# Fitting a helical minibinder to a Rhodococcus DUF2231 protein

How do you grip a protein surface that offers so few chemical handles? Our target is a DUF2231 domain-containing protein from Rhodococcus, and the site is mostly helical. Glycine and alanine lie among larger nonpolar side chains, with only a scattering of polar and charged groups. A binder has to find a match for both the shape and the chemistry of this uneven surface.

Here is the target sequence: MSIRDVLGRAESVTALDPVSDALRTRVLRGLDDRPAAGLLRGSWLGHPVHPAMVAVPLGAWTSSLVLDIVFRDHLAARRMIGFGLIAVPPALATGWADWSLRDAPQRRAGLIHAAGNTVAVVLMLASYRRRKAAPGFRASALSVLGLGAAGAAGALGGHIAFSADASATVPQAAVRDDVDVG

And here is the starting binder, 71 residues long, which meets the target with two helices: SKHKKEEKEMLEEELSIMSSFHQFLKDVQAFALKKYDPKSKEVQYFALVTTFTMLILEIVMFFLQKAIDEL

Backbone model:
Amino acid sequence: MSIRDVLGRAESVTALDPVSDALRTRVLRGLDDRPAAGLLRGSWLGHPVHPAMVAVPLGAWTSSLVLDIVFRDHLAARRMIGFGLIAVPPALATGWADWSLRDAPQRRAGLIHAAGNTVAVVLMLASYRRRKAAPGFRASALSVLGLGAAGAAGALGGHIAFSADASATVPQAAVRDDVDVG
Amino acid sequence: SKHKKEEKEMLEEELSIMSSFHQFLKDVQAFALKKYDPKSKEVQYFALVTTFTMLILEIVMFFLQKAIDEL
């Protein structure tokens, strides 16, 4: 099954629309303040900033794996997981801001991506907390599973971001060009 | 078509932004390795995280370039 097939299935889950509409309303209400909304959506650059920002937690969490396995520096690995967690809120804020401007199929796929990222964050937080009191294999396994979830969600997220901008190559209902979402 | 051309230009601008961030990380990493002791644990771990962040960006930019090439 290709990533594009996964994206198409994700975009077709209309059962998500009630939750999607409710969340969109809350995000838009929270962004009613003009300066924060513009910044988070990258309007000062003319483009979304979210895809670039997710590289920071992913880079940090990949580094934590190397610190655990290669360097055997489990304290540094824990600190690196924490750094990645600190970088999540800004990436989340820009992601939700961008998501609120997407059309319904993209919002559906975006929610599935967000669910995968939520799983990743929960696993990383669990690993982070467990490493304080009970370092060992179980704490490392949590962070490995968290990185795996983040990678899978990231792959889907990349295709959401780029397929929406390249919608002319996929003859789907409501061709998703930038004009419709702007 | 017009839509393909507009989408291609948007993706190319996204690639430019990511490339600028990648270059920023590269420059900051190079500065840290020059200014501080490259054998210190702190500098090595900073280089590690910046290296993997740049690798993630390279992967994203590679797929973005492939999307551009399809337009």
């Amino acid at each position: 099954m290709s990533i594009r097939d996964v994206l198409g299935r994700a975009e077709s889950v209309t059962a998500l629309d009630p939750v999607s509409d409710a969340l969109r309303t809350r995000v838009l209400r929270g962004l009613d303040d003009r300066p924060a909304a513009g910044l988070l959506r990258g309007s000062w650059l003319g483009h979304p900033v979210h895809p670039a920002m997710v590289a920071v937690p992913l880079g940090a969490w990949t580094s934590s794996l190397v610190l655990d396995i290669v360097f055997r520096d489990h304290l540094a690995a824990r600190r690196m997981i924490g750094f990645g967690l600190i970088a999540v809120p800004p990436a989340l804020a820009t992601g939700w801001a961008d998501w609120s401007l997407r059309d319904a199929p993209q919002r559906r796929a975006g929610l599935i991506h967000a669910a995968g990222n939520t799983v990743a964050v929960v696993l990383m937080l669990a690993s982070y907390r467990r490493r304080k009191a009970a370092p060992g294999f179980r704490a490392s396994a949590l962070s490995v599973l968290g990185l795996g979830a983040a990678g899978a969600a990231g792959a889907l997220g990349g295709h959401i971001a780029f397929s929406a901008d390249a919608s002319a190559t996929v003859p789907q209902a409501a061709v998703r060009d930038d004009v419709d979402v702007g | 078509s017009k839509h393909k051309k507009e989408e291609k230009e948007m993706l190319e601008e996204e690639l430019s932004i990511m490339s600028s961030f990648h270059q920023f990380l590269k420059d900051v990493q190079a500065f840290a390795l020059k200014k501080y002791d490259p054998k210190s644990k702190e500098v090595q771990y900073f280089a590690l995280v910046t290296t993997f962040t740049m690798l993630i960006l390279e992967i994203v930019m590679f797929f973005l370039q492939k999307a551009i090439d399809e337009l």

We will compare each variant with the parent sequence, meaning the best design up to that point. All the structures and outcomes are computed, so each verdict reflects a predicted interface and not a measured affinity.

## 1. K41D

We begin with K41D, in the binder's second helix, and predicted binding is greatly reduced. In the parent sequence, K41 just grazes the target's D73. Aspartate puts a negative charge near that carboxylate, so repulsion is a reasonable explanation. The variant has no reliably modelled binding position, however, so we cannot inspect its contacts. We keep the lysine.

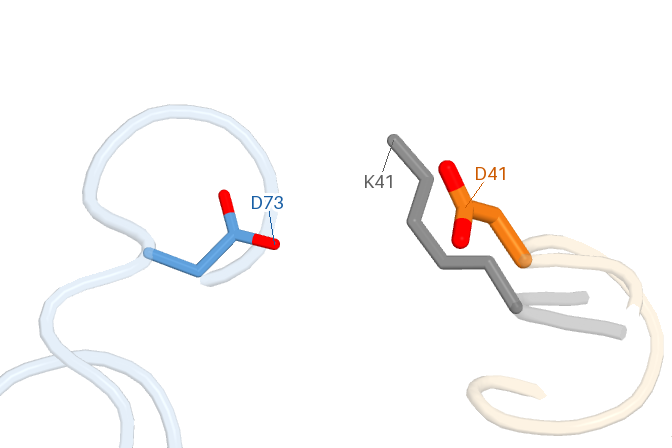
The K41D replacement beside target D73, with the old side chain in gray, the new one in orange and the target in blue. Here and below, any dashes link polar atoms that lie close in one sampled model; only those that persist from model to model count as bonds in the text.

## 2. L11F + L48P

The pair L11F + L48P is predicted to be very harmful. In the parent, L11 on the first helix rests against target F162, while L48 on the second meets target S63, V66 and L67. No dependable complex emerges for the variant. Proline is the natural suspect, since it lacks the backbone NH that a helix uses for hydrogen bonding, but we cannot separate its effect from that of the larger side chain at position 11. Neither replacement is kept.

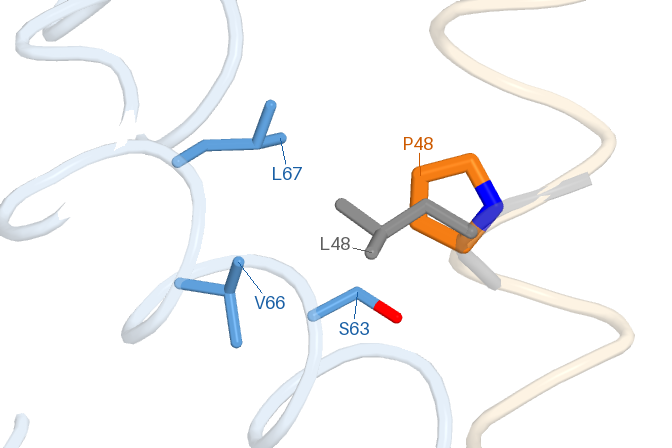
The L48P replacement with target S63, V66 and L67.

## 3. E7H + K41F

With E7H + K41F, computed binding goes down. Both binder positions lie at the fringe of the interface: E7, on the first helix, brushes target A164 and D165, and K41 brushes target D73. The variant trades two charged side chains for rings, and its placement on the target becomes uncertain. Losing the positive charge near D73 would fit the K41D result, although the histidine may also contribute. The parent sequence stays.

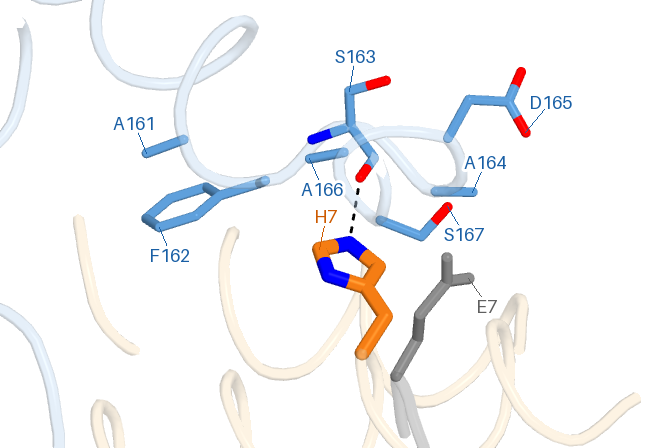
The E7H replacement beside the target stretch from A161 to S167.

## 4. F52K + L64E

For F52K + L64E, both in the second helix, the predicted effect is strongly negative. Consider what the original residues do. Binder F52 covers target G59, T62, S63 and V66, and binder L64 leans on target F162. Burying a charge in either place would mean stripping away its water with no opposite charge among those partners. That probably explains why the variant finds no convincing bound arrangement, though we cannot divide the blame. We drop both.

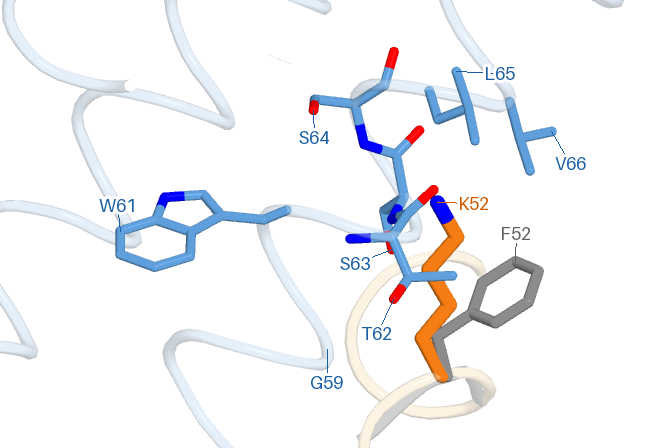
The F52K replacement, with the variant laid onto the parent's pose, beside target residues G59 through V66.

## 5. V49F

V49F, in the second helix, is predicted to boost binding. Valine here reaches target A60 and M80. Phenylalanine keeps both and extends to V56, G59 and F83, while elsewhere binder I17 picks up target L45. Glycine and alanine leave room on the surface of a helix, and the ring appears to fill space that valine cannot reach. We carry F49 forward in the parent sequence.

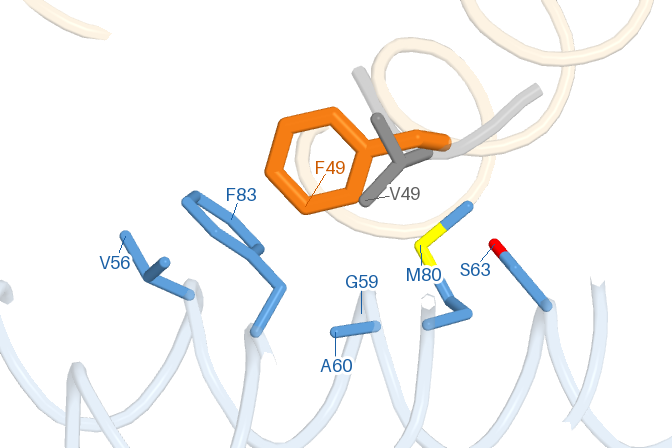
The V49F replacement among target V56, G59, A60, S63, M80 and F83.

## 6. T53E

One helical turn along, T53E sends computed binding sharply down. The parent's threonine sits against target A55, whose side chain is just a methyl group. Glutamate is longer and charged, so it probably suits neither the space nor the chemistry. That remains an inference, because the variant cannot be placed on the target with any certainty. T53 stays.

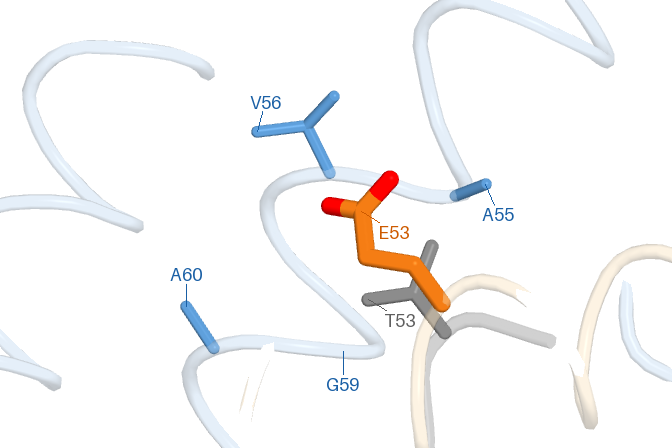
The T53E replacement with target A55, V56, G59 and A60.

## 7. E7Y

Back on the first helix, E7Y leaves predicted binding essentially unchanged. In the current parent, glutamate only skims target S163. Tyrosine makes a hydrogen bond to the backbone of target A161 and lies against A166. You might expect a gain from that, and the contacts do not explain its absence. Perhaps interactions at this edge are worth little more than those with water. We retain E7.

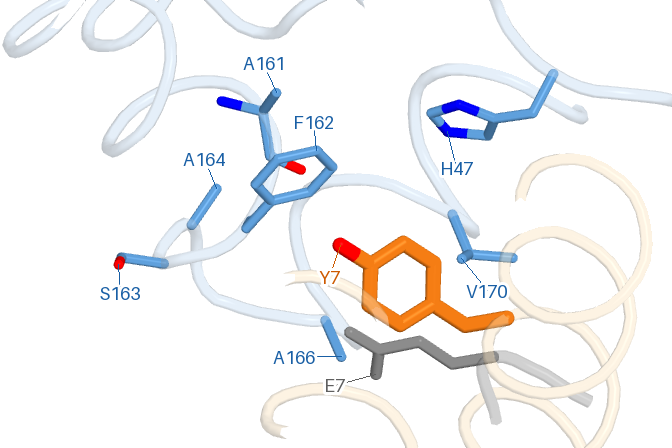
The E7Y replacement near target H47, A161, F162, S163 and A166.

## 8. F52M

With F52M, predicted binding is improved. Methionine preserves this second-helix position's contacts with target G59, T62 and S63, and gives up V66. The contacts alone therefore do not account for the gain. One possibility is that a flexible, unbranched side chain settles against the target helix more easily than a rigid ring, while remaining uncharged, unlike the lysine we saw here earlier. M52 joins the parent sequence.

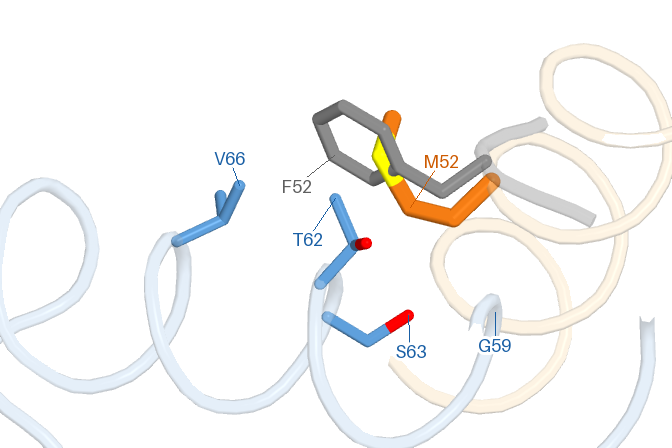
The F52M replacement against target G59, T62, S63 and V66.

## 9. F49P

F49P is predicted to diminish binding severely. It removes the ring that spans target V56, G59, A60, M80 and F83, and no trustworthy complex remains. Proline is too short to cover that patch and is also likely to distort the second helix. We now have an order at this position: phenylalanine, then valine, with proline poorly tolerated. We keep F49.

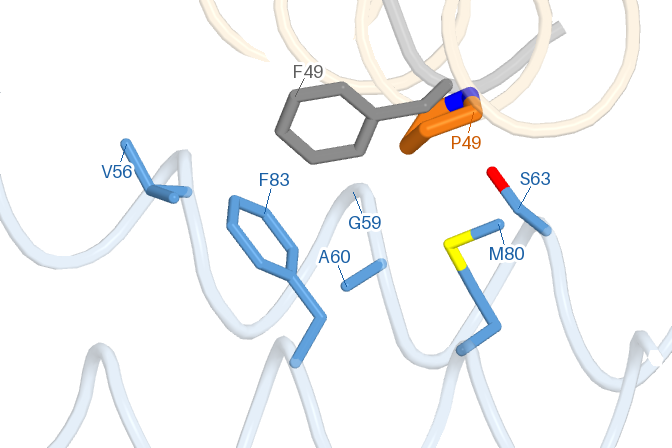
The F49P replacement with target V56, G59, A60, S63, M80 and F83.

## 10. V60E + E70A

Together, V60E + E70A, both in the second helix, are predicted to be helpful. Binder V60 rests on target F162, whereas E60 makes only glancing contact with P51, A52, V54, A55 and F162. Near the binder's end, E70 has no consistent partner, and A70 lightly touches target D165.

Packing offers no clear explanation here. An unfavorable approach between binder E7 and target D165, both negative, does disappear, so reduced repulsion may play a part. Yet removing that charge with E7Y brings no gain in an earlier parent, and neither of the present replacements is tested alone. Both go forward, with the credit belonging to the pair.

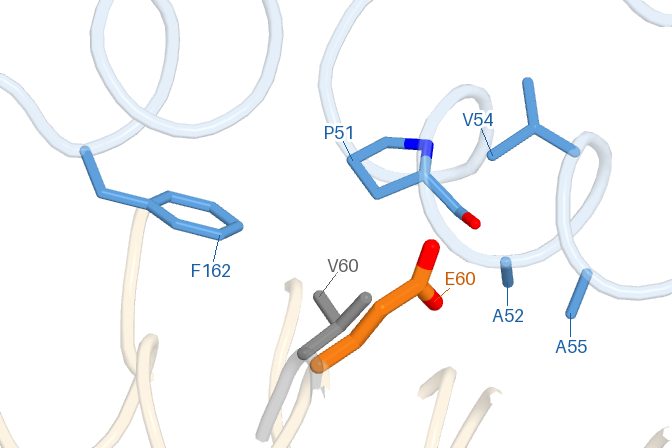
The V60E replacement near target P51, A52, V54, A55 and F162.

## 11. E14M

The predicted effect of E14M, in the first helix, is neutral. Glutamate lies against target P48, while methionine reaches P51 and F162 instead. This looks like an exchange of contacts of similar worth, and the parent keeps E14.

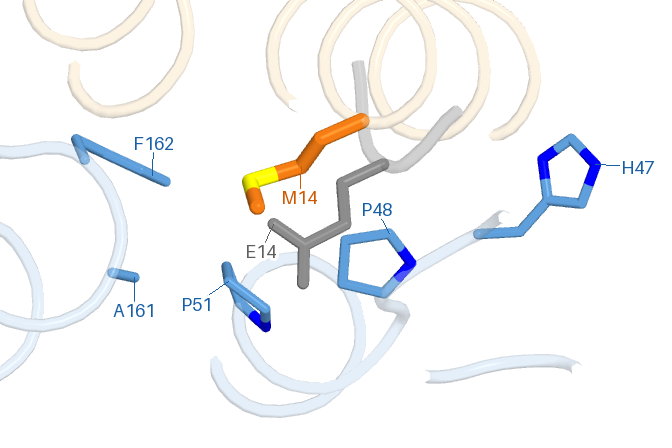
The E14M replacement with target H47, P48, P51, A161 and F162.

## 12. E14V

At the same position, E14V is predicted to be harmless, though it brings no gain. The shorter valine hardly reaches target P48, which glutamate contacts more fully. Since a charged side chain, a long nonpolar one and a short branched one all fare alike, position 14 probably contributes little. Again we keep E14.

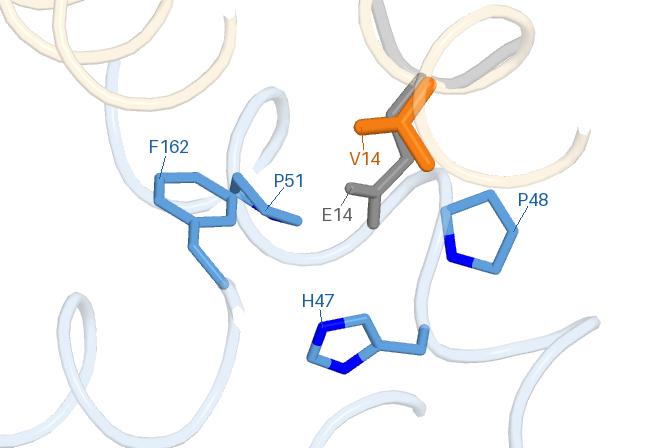
The E14V replacement with target H47, P48, P51 and F162.

## 13. K4E

K4E reverses a charge near the start of the first helix, and computed binding stays about level. Neither side chain has a lasting contact with the target, which probably explains the tolerance. Farther away, binder K41 forms a salt bridge with target D73, and binder E60 settles against target P51, but these shifts bring no net benefit. K4 remains.

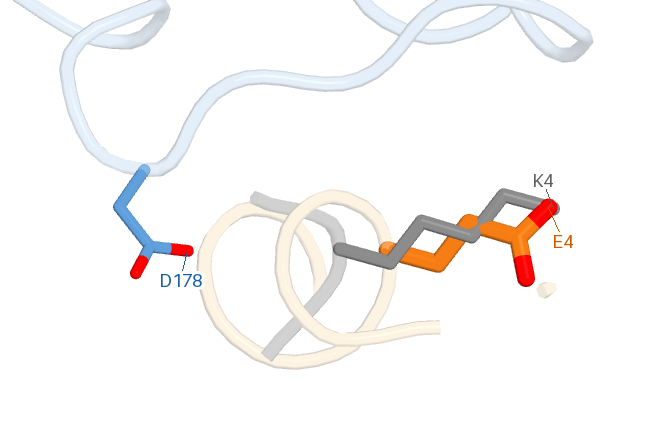
The K4E replacement shown with target D178.

## 14. I56L

With I56L, in the second helix, predicted binding is reduced. Isoleucine touches both A55 and L58 on the target, and leucine retains only L58. These two side chains have the same atoms and differ in where they branch. Moving the branch away from the backbone seems to cost a useful contact with A55, so we keep isoleucine.

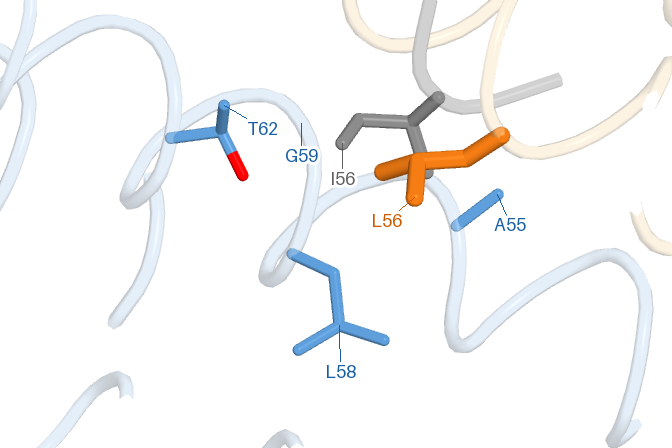
The I56L replacement beside target A55, L58, G59 and T62.

## 15. I56W

For I56W, predicted binding is about unchanged. Tryptophan maintains contact with target A55 and L58, and adds hydrogen bonds to the L58 backbone and to T62. Binder T53 also gains target V56. The cost of accommodating a large ring and taking polar groups out of water may offset those additions. Notice that isoleucine and tryptophan both reach A55, whereas leucine does not. The parent sequence retains I56.

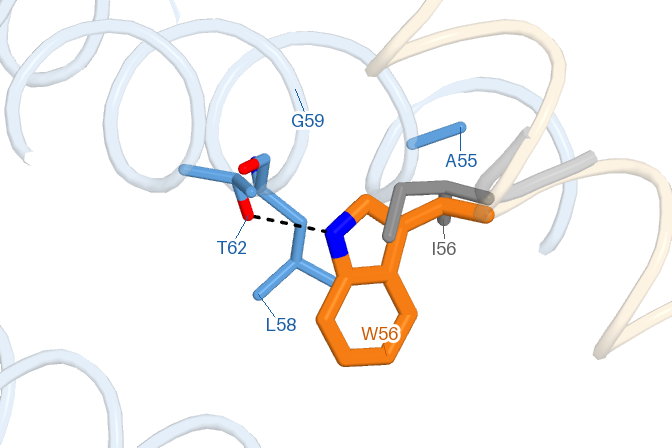
The I56W replacement beside target A55, L58, G59 and T62.

## What this target wants from a binder

The best design of the series is variant 10, which carries V49F + F52M + V60E + E70A. Its predicted binding is greatly improved over the start, and its interface is modelled with confidence.

Here is its sequence: SKHKKEEKEMLEEELSIMSSFHQFLKDVQAFALKKYDPKSKEVQYFALFTTMTMLILEIEMFFLQKAIDAL

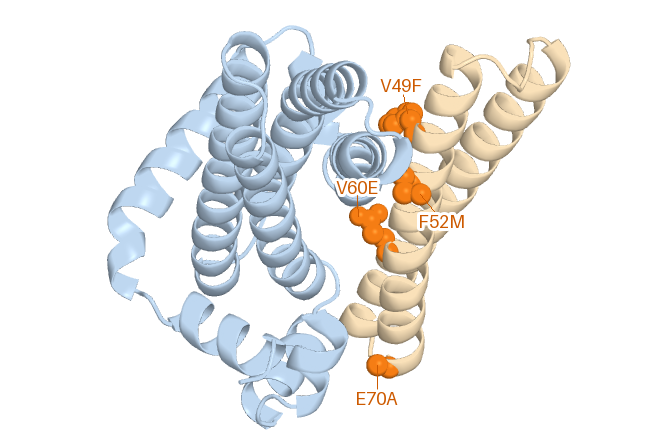
The whole final complex, with the target in pale blue, the binder in pale orange and the side chains that differ from the start as orange spheres.

The predictions favor a largely nonpolar face along the binder's second helix. They prefer an aromatic ring at position 49, reaching across target G59 and A60 to M80 and F83, and a flexible methionine at 52. At 53, compact threonine is preferred to glutamate, and position 56 appears to need a side chain that reaches both A55 and L58 on the target.

Around that center, binder Y45 hydrogen-bonds to target D73, L48 covers target S63, V66 and L67, L57 meets target A52 and A55, and L64 and A67 rest on target F162. The first helix adds M10, I17, M18 and F21. These contacts are seen in the model, but none of these positions is varied alone. Positions 4, 7 and 14 tolerate the single replacements tried, and E60 with A70 is favored as a pair.

Finally, the predictions argue against proline within the second helix, an acidic residue at 41 near target D73, and charge in the closely packed center. They favor side chains that fit the local shape, and extra contacts alone do not guarantee better computed binding.